Client: Which surface of the target does this nanobody cover? The target is a RusA family crossover junction endodeoxyribonuclease from Roseomonas.

Target sequence: MDGSADITLVLPEPPSANRLFREISIAGKPRRVRTSEYNRWREAATAAVAQQSAADRIEGTYRLRLTVPKQRQRDLSNNIKATEDLLQLAGVVKNDLACELITVRRDLSREPGHLLVELWAS

Starting nanobody: QVQLVESGGGLVQAGGSLRLSCAASGFTFSINVMYWYRQAPGKEREWVAAIIWSTGGTEYADSVKGRFTISRDNAKNTVYLQMNSLKPEDTAVYYCYVPQGGNYWGQGTQVTVSA

Computed backbone of the complex, before any changes:
């Protein structure tokens, strides 16, 4: 991924992957639901997208780079799912099946709390 | 086929209120999120408010927090923007926007706030 990204976003860091969903029982059947923490993050991140990118989107295939800050105890891949789903929810991309490449890197110079999200039309 | 139609704009004195509506029709799938944006003369279009359809969760630009309220009517595929304590700097064309399935914008409705 060379040159400037077509879309650059700074999003709040999502909850860790194990805190996105919880199981509840409805009429004796288990159901997965989003946690309150995940819903609050989805709201904040959707607003961040709208504030940083008025209507920028990639219509076709794309490549994605996530730059994660220093984190105490979190694998690099932990943020991928929530971020991809958010980009689709907010309409930055059409769907995650169009993603051709995902690069994730850690930048220890960045303070915790936010991700740098970069996309290239491909 | 797909339409977003805004209404409810007009001329109002500072401190007044207006309620905007955005009716969505022609979509072949459930809408996930709807936004309000606005554009003042000579300025770039800016985000105002968002609502996530499935939860009703909302967020607002800092410039309108506490004064504007976004809401929805699920039965009608309609979103509202209640604008209170209006200021001259709120003068703009207001657009609703659905990013899902393509960048769908309404035609806009003019809001003019006089001193």
């Amino acid at each position: 991924m060379d040159g400037s990204a077509d879309i650059t976003l700074v999003l709040p860091e999502p909850p860790s992957a194990n805190r996105l969903f919880r199981e509840i029982s409805i009429a004796g059947k288990p159901r997965r639901v989003r946690t309150s923490e995940y819903n609050r993050w989805r709201e904040a991140a959707t607003a961040a997208v709208a504030q940083q990118s008025a209507a920028d989107r990639i219509e076709g295939t794309y490549r994605l780079r996530l730059t994660v800050p220093k984190q105490r105890q979190r694998d690099l891949s932990n943020n991928i799912k929530a971020t991809e789903d958010l980009l689709q929810l907010a309409g930055v991309v059409k769907n995650d099946l169009a993603c051709e490449l995902i690069t994730v890197r850690r930048d220890l110079s960045r303070e915790p709390g936010h991700l740098l999200v970069e996309l290239w039309a491909s | 086929q797909v339409q977003l139609v805004e209404s409810g704009g007009g001329l109002v004195q500072a401190g007044g209120s207006l309620r905007l509506s955005c009716a969505a029709s022609g979509f072949t799938f459930s809408i996930n999120v709807m936004y309000w944006y606005r554009q003042a003369p000579g300025k770039e279009r800016e985000w105002v408010a968002a609502i996530i359809w499935s939860t009703g969760g909302t967020e607002y630009a800092d410039s309108v927090k506490g004064r504007f309220t976004i809401s929805r009517d699920n039965a009608k595929n309609t979103v509202y923007l209640q604008m209170n304590s209006l200021k001259p700097e709120d003068t703009a064309v207001y657009y609703c926007y659905v990013p899902q399935g393509g960048n769908y914008w309404g035609q806009g409705t003019q809001v003019t706030v006089s001193a």

Consultant: It covers an alanine-rich helix face from Arg42 to Gln51, the following loop with Ala54, Ala55 and Arg57, and a neighboring patch from Leu89 to Gly91. The binder lays Tyr35 and Trp47 against the helix, and Tyr37, Tyr97 and Trp105 against the loop. All the complexes are modeled, so the outcomes are predictions too, not measurements. Numbering runs sequentially along each chain, with no antibody scheme.

Client: What happens to a binder with Asn32Val, Val33Trp, Tyr97Leu and Asn103Val?

Consultant: It ranks far worse than the starting design, our baseline. Originally, Asn32 in CDR1 rests on target Leu89 with Val33 nearby, while Tyr97 and Asn103 in CDR3 meet target Ala55 and Arg57. The mutant has no reliable placement, and no single mutation can be blamed.

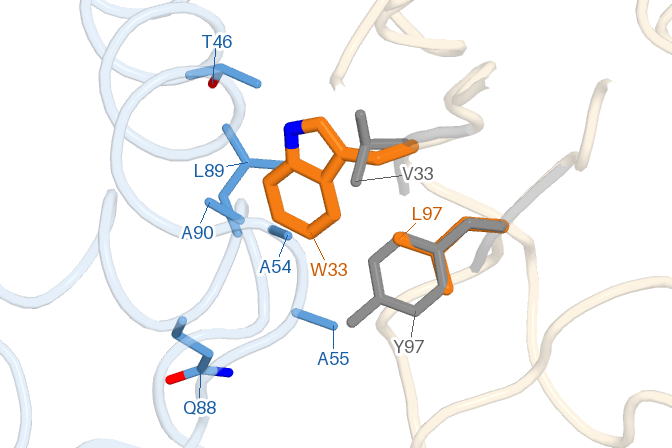
Val33Trp and Tyr97Leu are overlaid on the baseline pose near target Ala55 and Leu89, with old side chains gray, new ones orange and target residues blue. These views use one predicted model apiece and draw its polar contacts as dashes; the discussion ignores those that don't recur across predictions.

Client: What about Phe29Leu with Pro99Phe?

Consultant: Predicted affinity is much lower. Phe29 in CDR1 has no lasting contact, but Pro99 in CDR3 lies against target Ala90 and Gly91, and its backbone hydrogen-bonds to target Arg57. The mutant finds no clear binding mode, and those contacts make the proline the likelier cause.

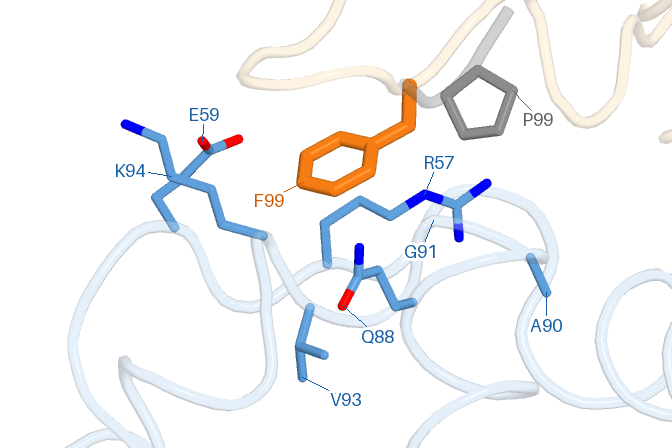
Pro99Phe is shown with target Arg57, Ala90 and Gly91.

Client: And Pro99Phe alone?

Consultant: That is enough to greatly destabilize the predicted complex, again leaving no dependable pose. Proline is compact and restricts the backbone, so phenylalanine may both crowd the target and loosen the shape of CDR3.

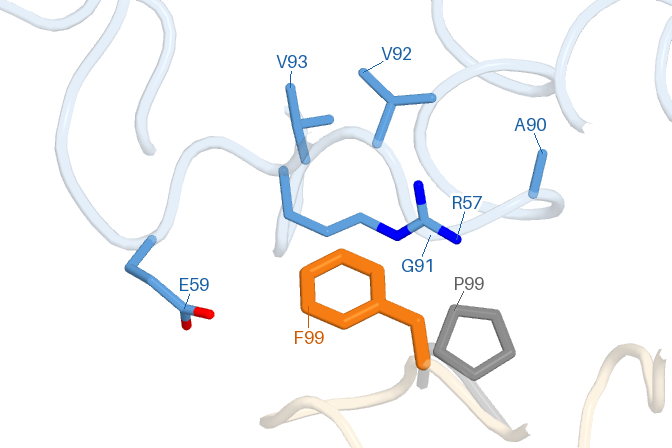
Pro99Phe appears beside target Arg57, Gly91 and Val92.

Client: How does Thr55Gln in CDR2 fare?

Consultant: It comes out far behind in the prediction. Thr55 only grazes target Arg34, Asn39 and Glu43, yet the mutant cannot be placed with confidence. A longer side chain may not fit, though such light contacts hardly explain so large a loss.

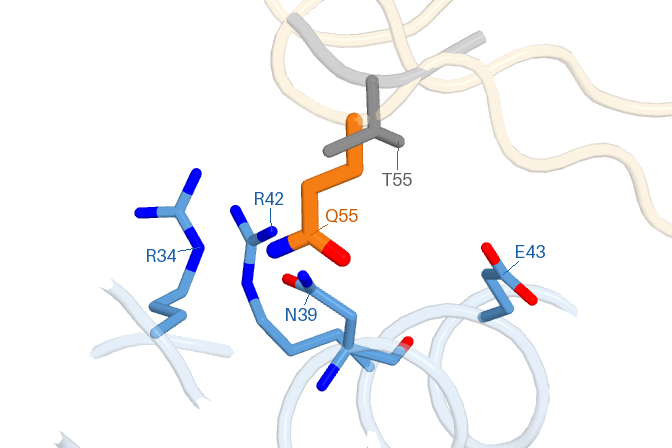
Thr55Gln is overlaid on the baseline pose near target Arg34, Asn39 and Glu43.

Client: What does Phe29Asp do?

Consultant: It is predicted to stabilize the complex and joins the baseline. Neither residue keeps contact with the target. Elsewhere, binder Tyr35 gains a hydrogen bond to the backbone of target Ala90, while binder Asn32 loses its packing against Leu89. The benefit is presumably indirect, perhaps through a shift in CDR1.

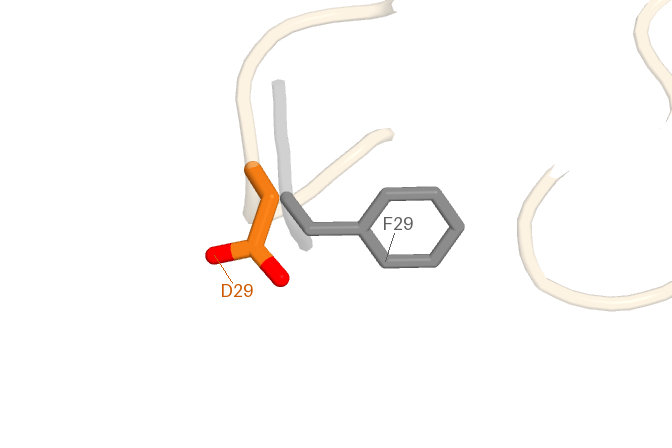
Phe29Asp is shown with no target residue close enough to draw.

Client: From there, what about Asp29Leu with Asn103Asp?

Consultant: The pair ranks far worse, and the binder sits differently. Leu29 now lies against target Arg42 and Glu43, with a backbone hydrogen bond to Arg42, while position 103 loses its contact with target Arg57. New contacts in a different pose need not mean a better interface.

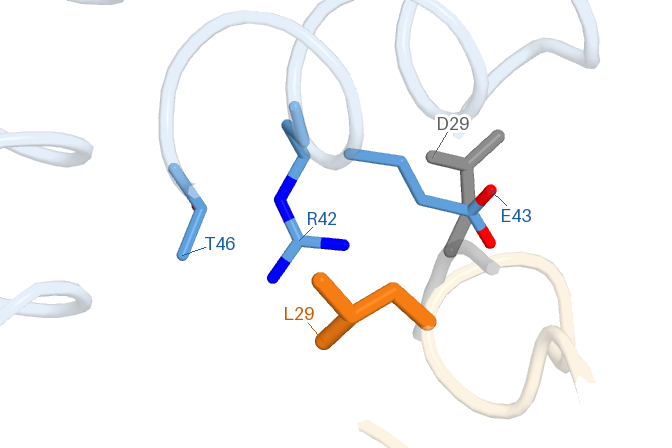
Asp29Leu is shown near target Arg42 and Glu43, with the baseline binder overlaid on the mutant pose.

Client: Suppose the mutations are Tyr35Leu, Ile52Tyr, Gly101Gln and Asn103Gln?

Consultant: They are predicted to diminish binding sharply. In the baseline, Tyr35 covers target Thr46 and Ala50 and bonds to Ala90, Ile52 leans on target Arg42 and Glu43, and Asn103 meets Arg57. Three contact points change together and no convincing pose remains, so their effects cannot be separated.

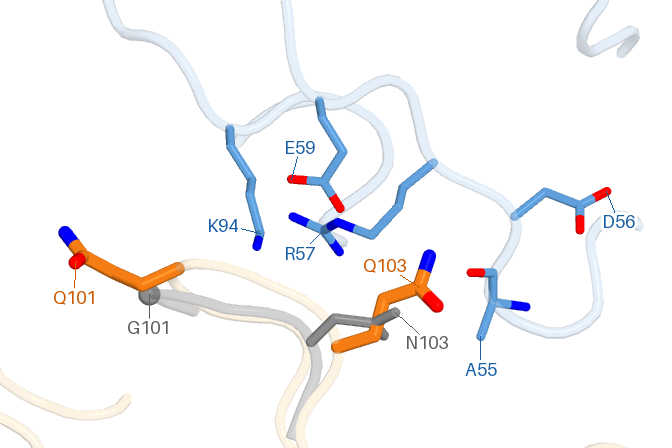
Asn103Gln and Gly101Gln are overlaid on the baseline pose near target Ala55, Arg57 and Glu59.

Client: What about just Tyr35Val?

Consultant: Predicted affinity is far lower, with no settled pose. Tyrosine offers a broad ring to cover small target side chains and a hydroxyl to reach the backbone. Valine is hydrophobic but short, and probably can do neither job.

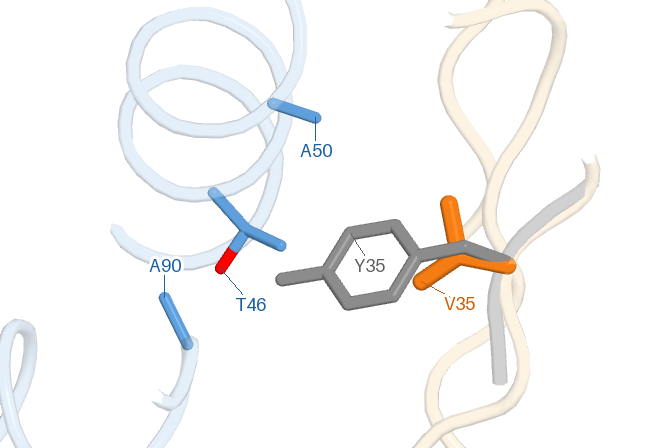
Tyr35Val is overlaid on the baseline pose beside target Thr46, Ala50 and Ala90.

Client: And Tyr35Lys with Ser54Pro, Thr55Ser and Gly57Ala?

Consultant: This mutant ranks far worse, and its position is uncertain. The three original CDR2 residues only skim the target, around Arg42 and Glu43. Lysine would put a charge on the largely nonpolar patch under Tyr35, a plausible cost, though the CDR2 mutations may contribute.

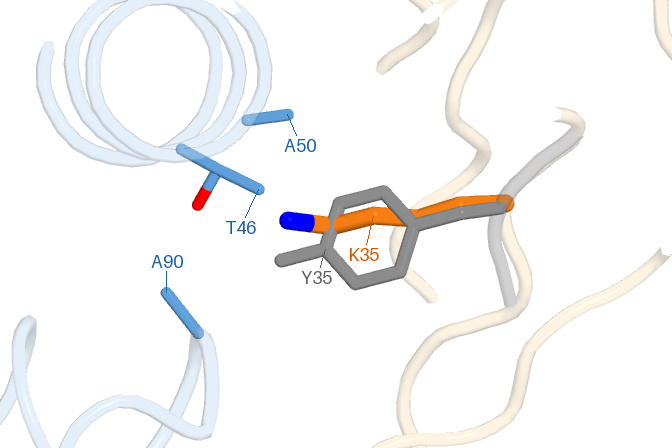
Tyr35Lys is overlaid on the baseline pose facing target Thr46, Ala50 and Ala90.

Client: How do Tyr35Trp, Thr58Tyr, Glu59Lys and Pro99Asp do together?

Consultant: They fall far behind in the prediction, and the binder moves. Trp35 and Lys59 leave the helix for the area around target Val10, Tyr58 hydrogen-bonds to target Gln51, and Asp99 forms a salt bridge with target Arg105 while close to the like-charged Asp107. These contacts say little about fit at the original site.

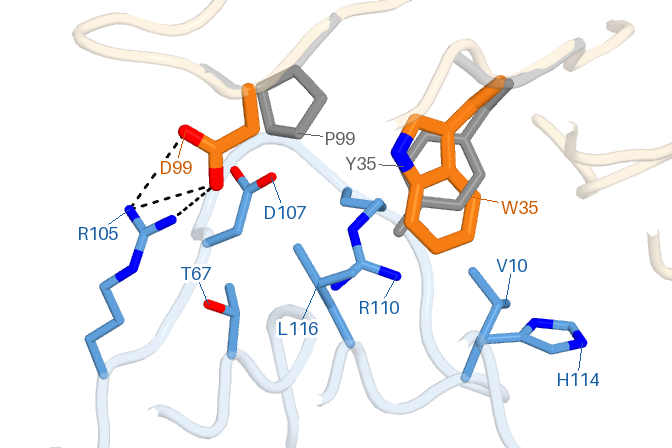
Tyr35Trp and Pro99Asp are shown near target Val10, Arg105 and Asp107, with the baseline binder overlaid on the mutant pose.

Client: What of Gly57Asn, Tyr97Asp, Gly101Arg and Gly102Asp?

Consultant: They are predicted to destabilize the complex severely, and no trustworthy pose emerges. The Tyr97 ring on target Ala55 gives way to a charge. The three glycines make little or no contact, but may permit loop shapes that other residues resist.

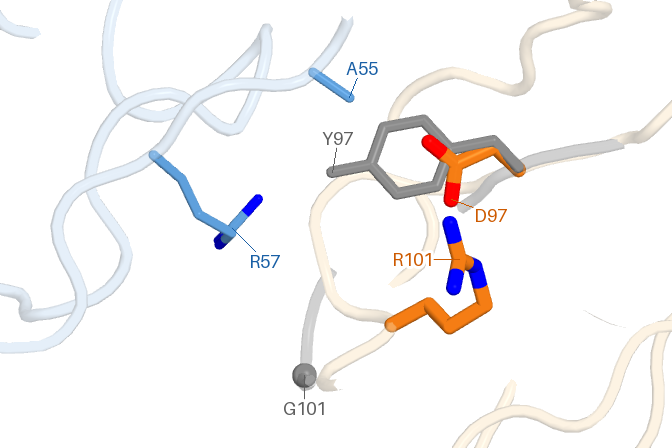
Tyr97Asp and Gly101Arg are overlaid on the baseline pose near target Ala55 and Arg57.

Client: And Tyr35Ser with Asn103Trp?

Consultant: Predicted affinity is much lower, without a clear placement. Serine keeps a hydroxyl but probably cannot reach target Ala90 or cover Ala50. Tryptophan also adds considerable bulk beside target Arg57, so either mutation could hurt.

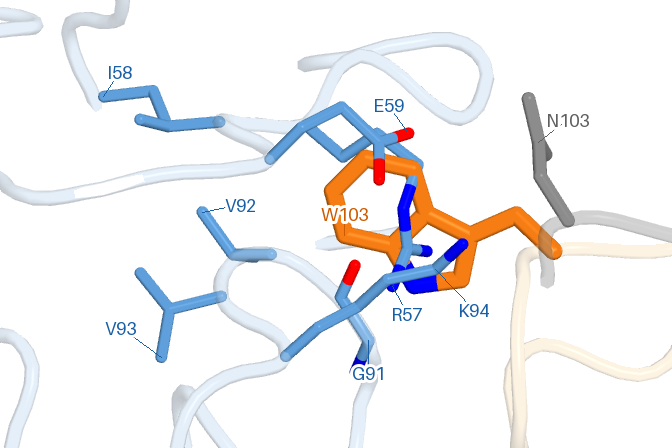
Asn103Trp is overlaid on the baseline pose near target Arg57, Glu59 and Gly91.

Client: What happens with Glu59Met and Tyr97Val?

Consultant: They are predicted to boost binding, and both enter the baseline. Binder Glu59 sits close to target Glu43, another negative charge. Methionine removes that likely repulsion, keeps the packing on Glu43 and Ala47, and adds Thr46. Val97 only brushes target Ala55.

Elsewhere, binder Val33 and Tyr37 gain packing on target Ala90 and Ala50 respectively, and binder Asn103 bonds to the Ala55 backbone, while binder Ile52 loses Arg42. Methionine's chemistry looks suitable, but neither mutation is isolated.

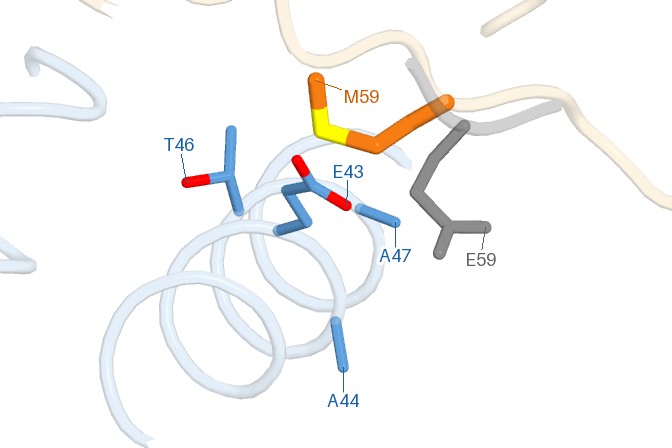
Glu59Met is shown with target Glu43, Thr46 and Ala47.

Client: How about Asn32Thr?

Consultant: It ranks about the same, so the baseline keeps Asn32. The asparagine is back against target Leu89 in this baseline. Threonine preserves that contact and adds a hydrogen bond to the Leu89 backbone, with no evident net gain.

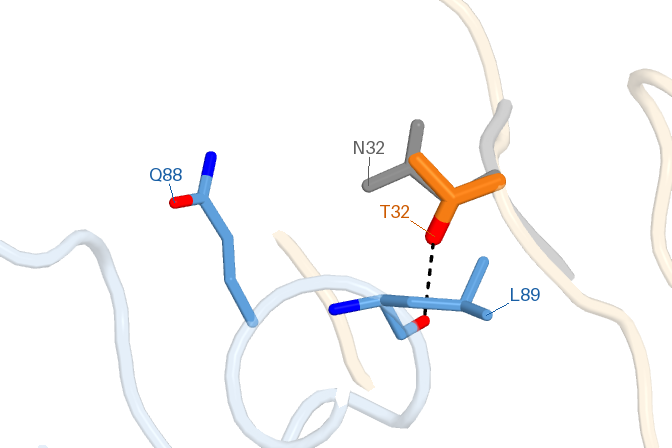
Asn32Thr is shown beside target Gln88 and Leu89.

Client: What about Asn32Lys, Pro99Tyr, Gln100Arg and Asn103Asp?

Consultant: That mutant comes out far behind in the prediction and docks differently. These positions give up target Leu89, Gly91, Ala55 and Arg57. Instead, Lys32 meets target Ser4, Tyr99 hydrogen-bonds to target Arg105 and Glu118, and Asp103 pairs with target Arg110 near the like-charged Asp107. Arg100 finds no steady partner.

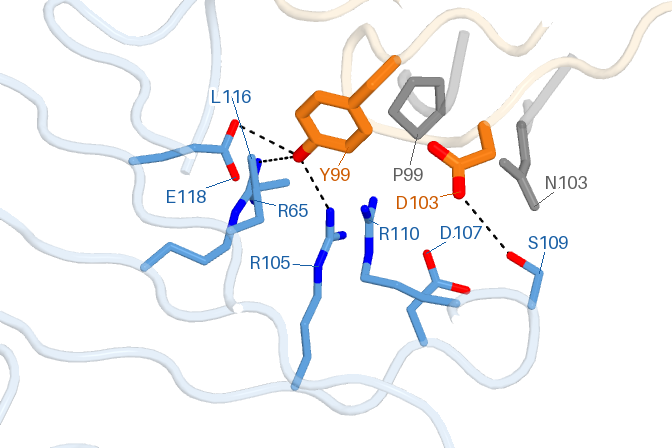
Pro99Tyr and Asn103Asp are shown near target Arg105, Arg110 and Glu118, with the baseline binder overlaid on the mutant pose.

Client: And Tyr35Ser with Gly101Asp?

Consultant: They are predicted to diminish binding greatly, leaving the pose unresolved. Gly101 lightly touches target Arg57, where an aspartate might seem welcome. Any such attraction evidently fails to offset the costs, which probably include losing the hold of Tyr35 on target Ala50 and Ala90.

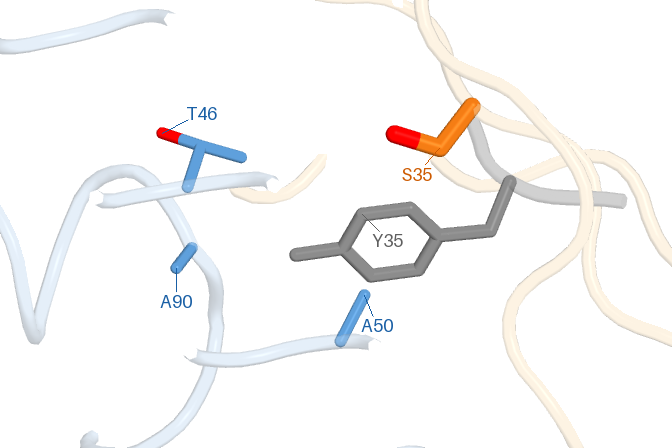
Tyr35Ser is shown with target Thr46, Ala50 and Ala90.

Client: What do Asn32Thr, Thr55Ser, Val97Tyr and Asn103Lys give?

Consultant: Predicted affinity is higher, and all four join the baseline. Thr32 again bonds to the backbone of target Leu89, and the restored Tyr97 lies on target Ala55. Ser55 makes only light contact, but its neighbor Ser54 gains a hydrogen bond to target Arg42, perhaps because the smaller residue lets CDR2 settle.

Against that, Lys103 loses the bond to Ala55 and only grazes Arg57, and binder Tyr37 loses its packing on Ala50. The gain belongs to the combination, and Asn32Thr alone is neutral.

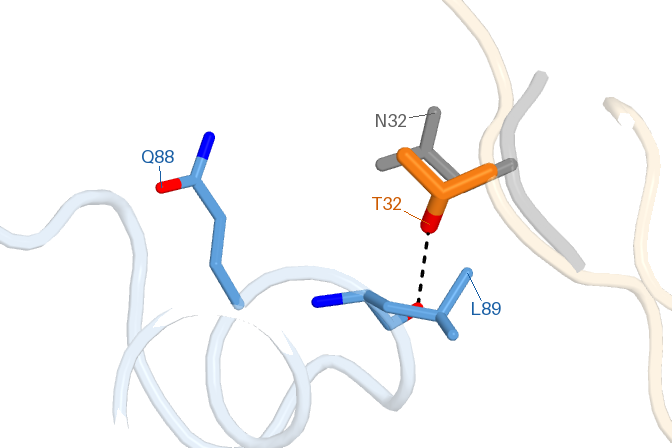
Asn32Thr appears next to target Gln88 and Leu89.

Client: How does Val33Tyr with Gly102Leu compare?

Consultant: It ranks far worse, with no reliable pose. Val33 fits against target Ala90, while Gly102 just reaches target Glu59. Both replacements are much larger, so crowding is plausible at either position.

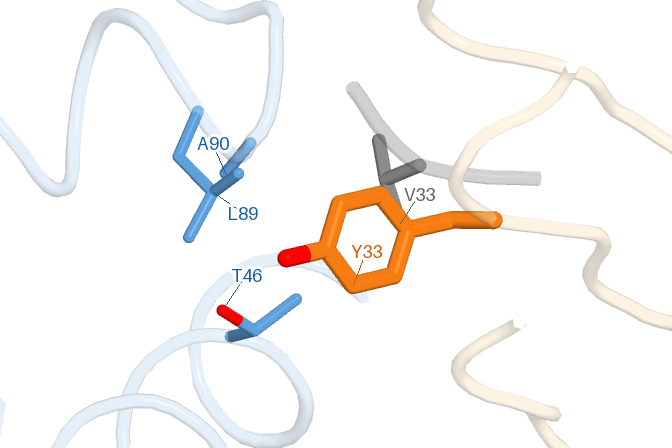
Val33Tyr is shown with target Thr46, Leu89 and Ala90.

Client: And Thr32Ile, Ser55Asp, Tyr97Phe and Pro99Asn?

Consultant: They are predicted to destabilize the complex strongly, and the binder has no definite placement. Isoleucine lacks the hydroxyl that probably bonds to target Leu89, Asp55 adds a charge at the rim, and Phe97 keeps the ring without its hydroxyl. Losing the proline against target Arg57 and Gly91 is a likely contributor, though not isolated here.

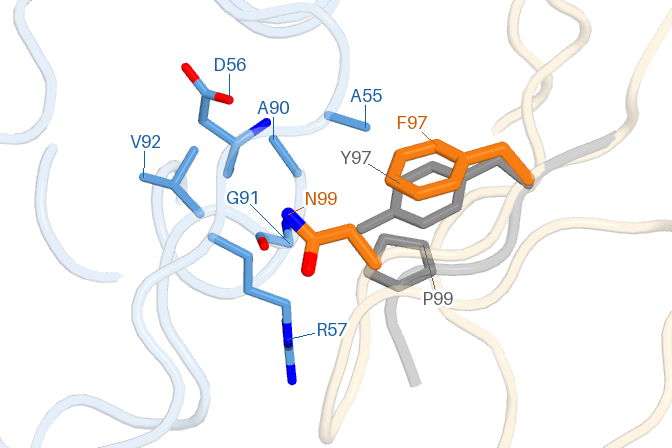
Pro99Asn and Tyr97Phe are overlaid on the baseline pose near target Ala55, Arg57 and Gly91.

Client: Which design is best overall?

Consultant: The one carrying Phe29Asp, Asn32Thr, Thr55Ser, Glu59Met and Asn103Lys. It ranks far better than the start, and its interface is predicted with confidence.

Final sequence: QVQLVESGGGLVQAGGSLRLSCAASGFTDSITVMYWYRQAPGKEREWVAAIIWSSGGTMYADSVKGRFTISRDNAKNTVYLQMNSLKPEDTAVYYCYVPQGGKYWGQGTQVTVSA

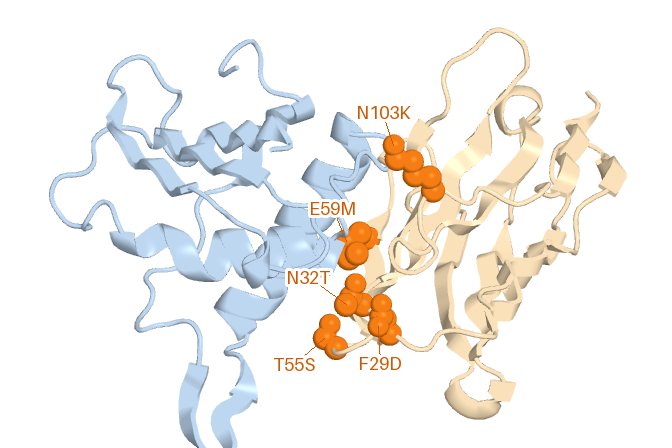
The final complex has the target in pale blue and the binder in pale orange, with side chains that differ from the start as orange spheres.

Client: So what does this target want from a binder?

Consultant: The predictions favor aromatic rings over its alanines, with hydrogen bonds to its exposed backbone. Binder Tyr35 does both, covering Thr46 and Ala50 and bonding to Ala90. Tyr97 and the framework residues Tyr37, Trp47 and Trp105 extend that aromatic surface, although no mutant probes those last three. Compact residues suit the patch from Leu89 to Gly91: threonine or asparagine at binder position 32, valine at 33 and proline at 99.

Along the helix, the favored design has Ile52 for packing, Ser54 bonding to target Arg34 and Arg42, a small residue at 55, and uncharged Met59 beside target Glu43. Away from the interface, aspartate is favored at 29.

The predictions argue against replacing Tyr35 or Pro99, since every mutant that does so falls far behind, and against glutamine at 55. Less firmly, because the evidence comes from combined mutations, they discourage large rings at 33, replacing the CDR3 glycines, and a negative charge at binder position 59 facing Glu43.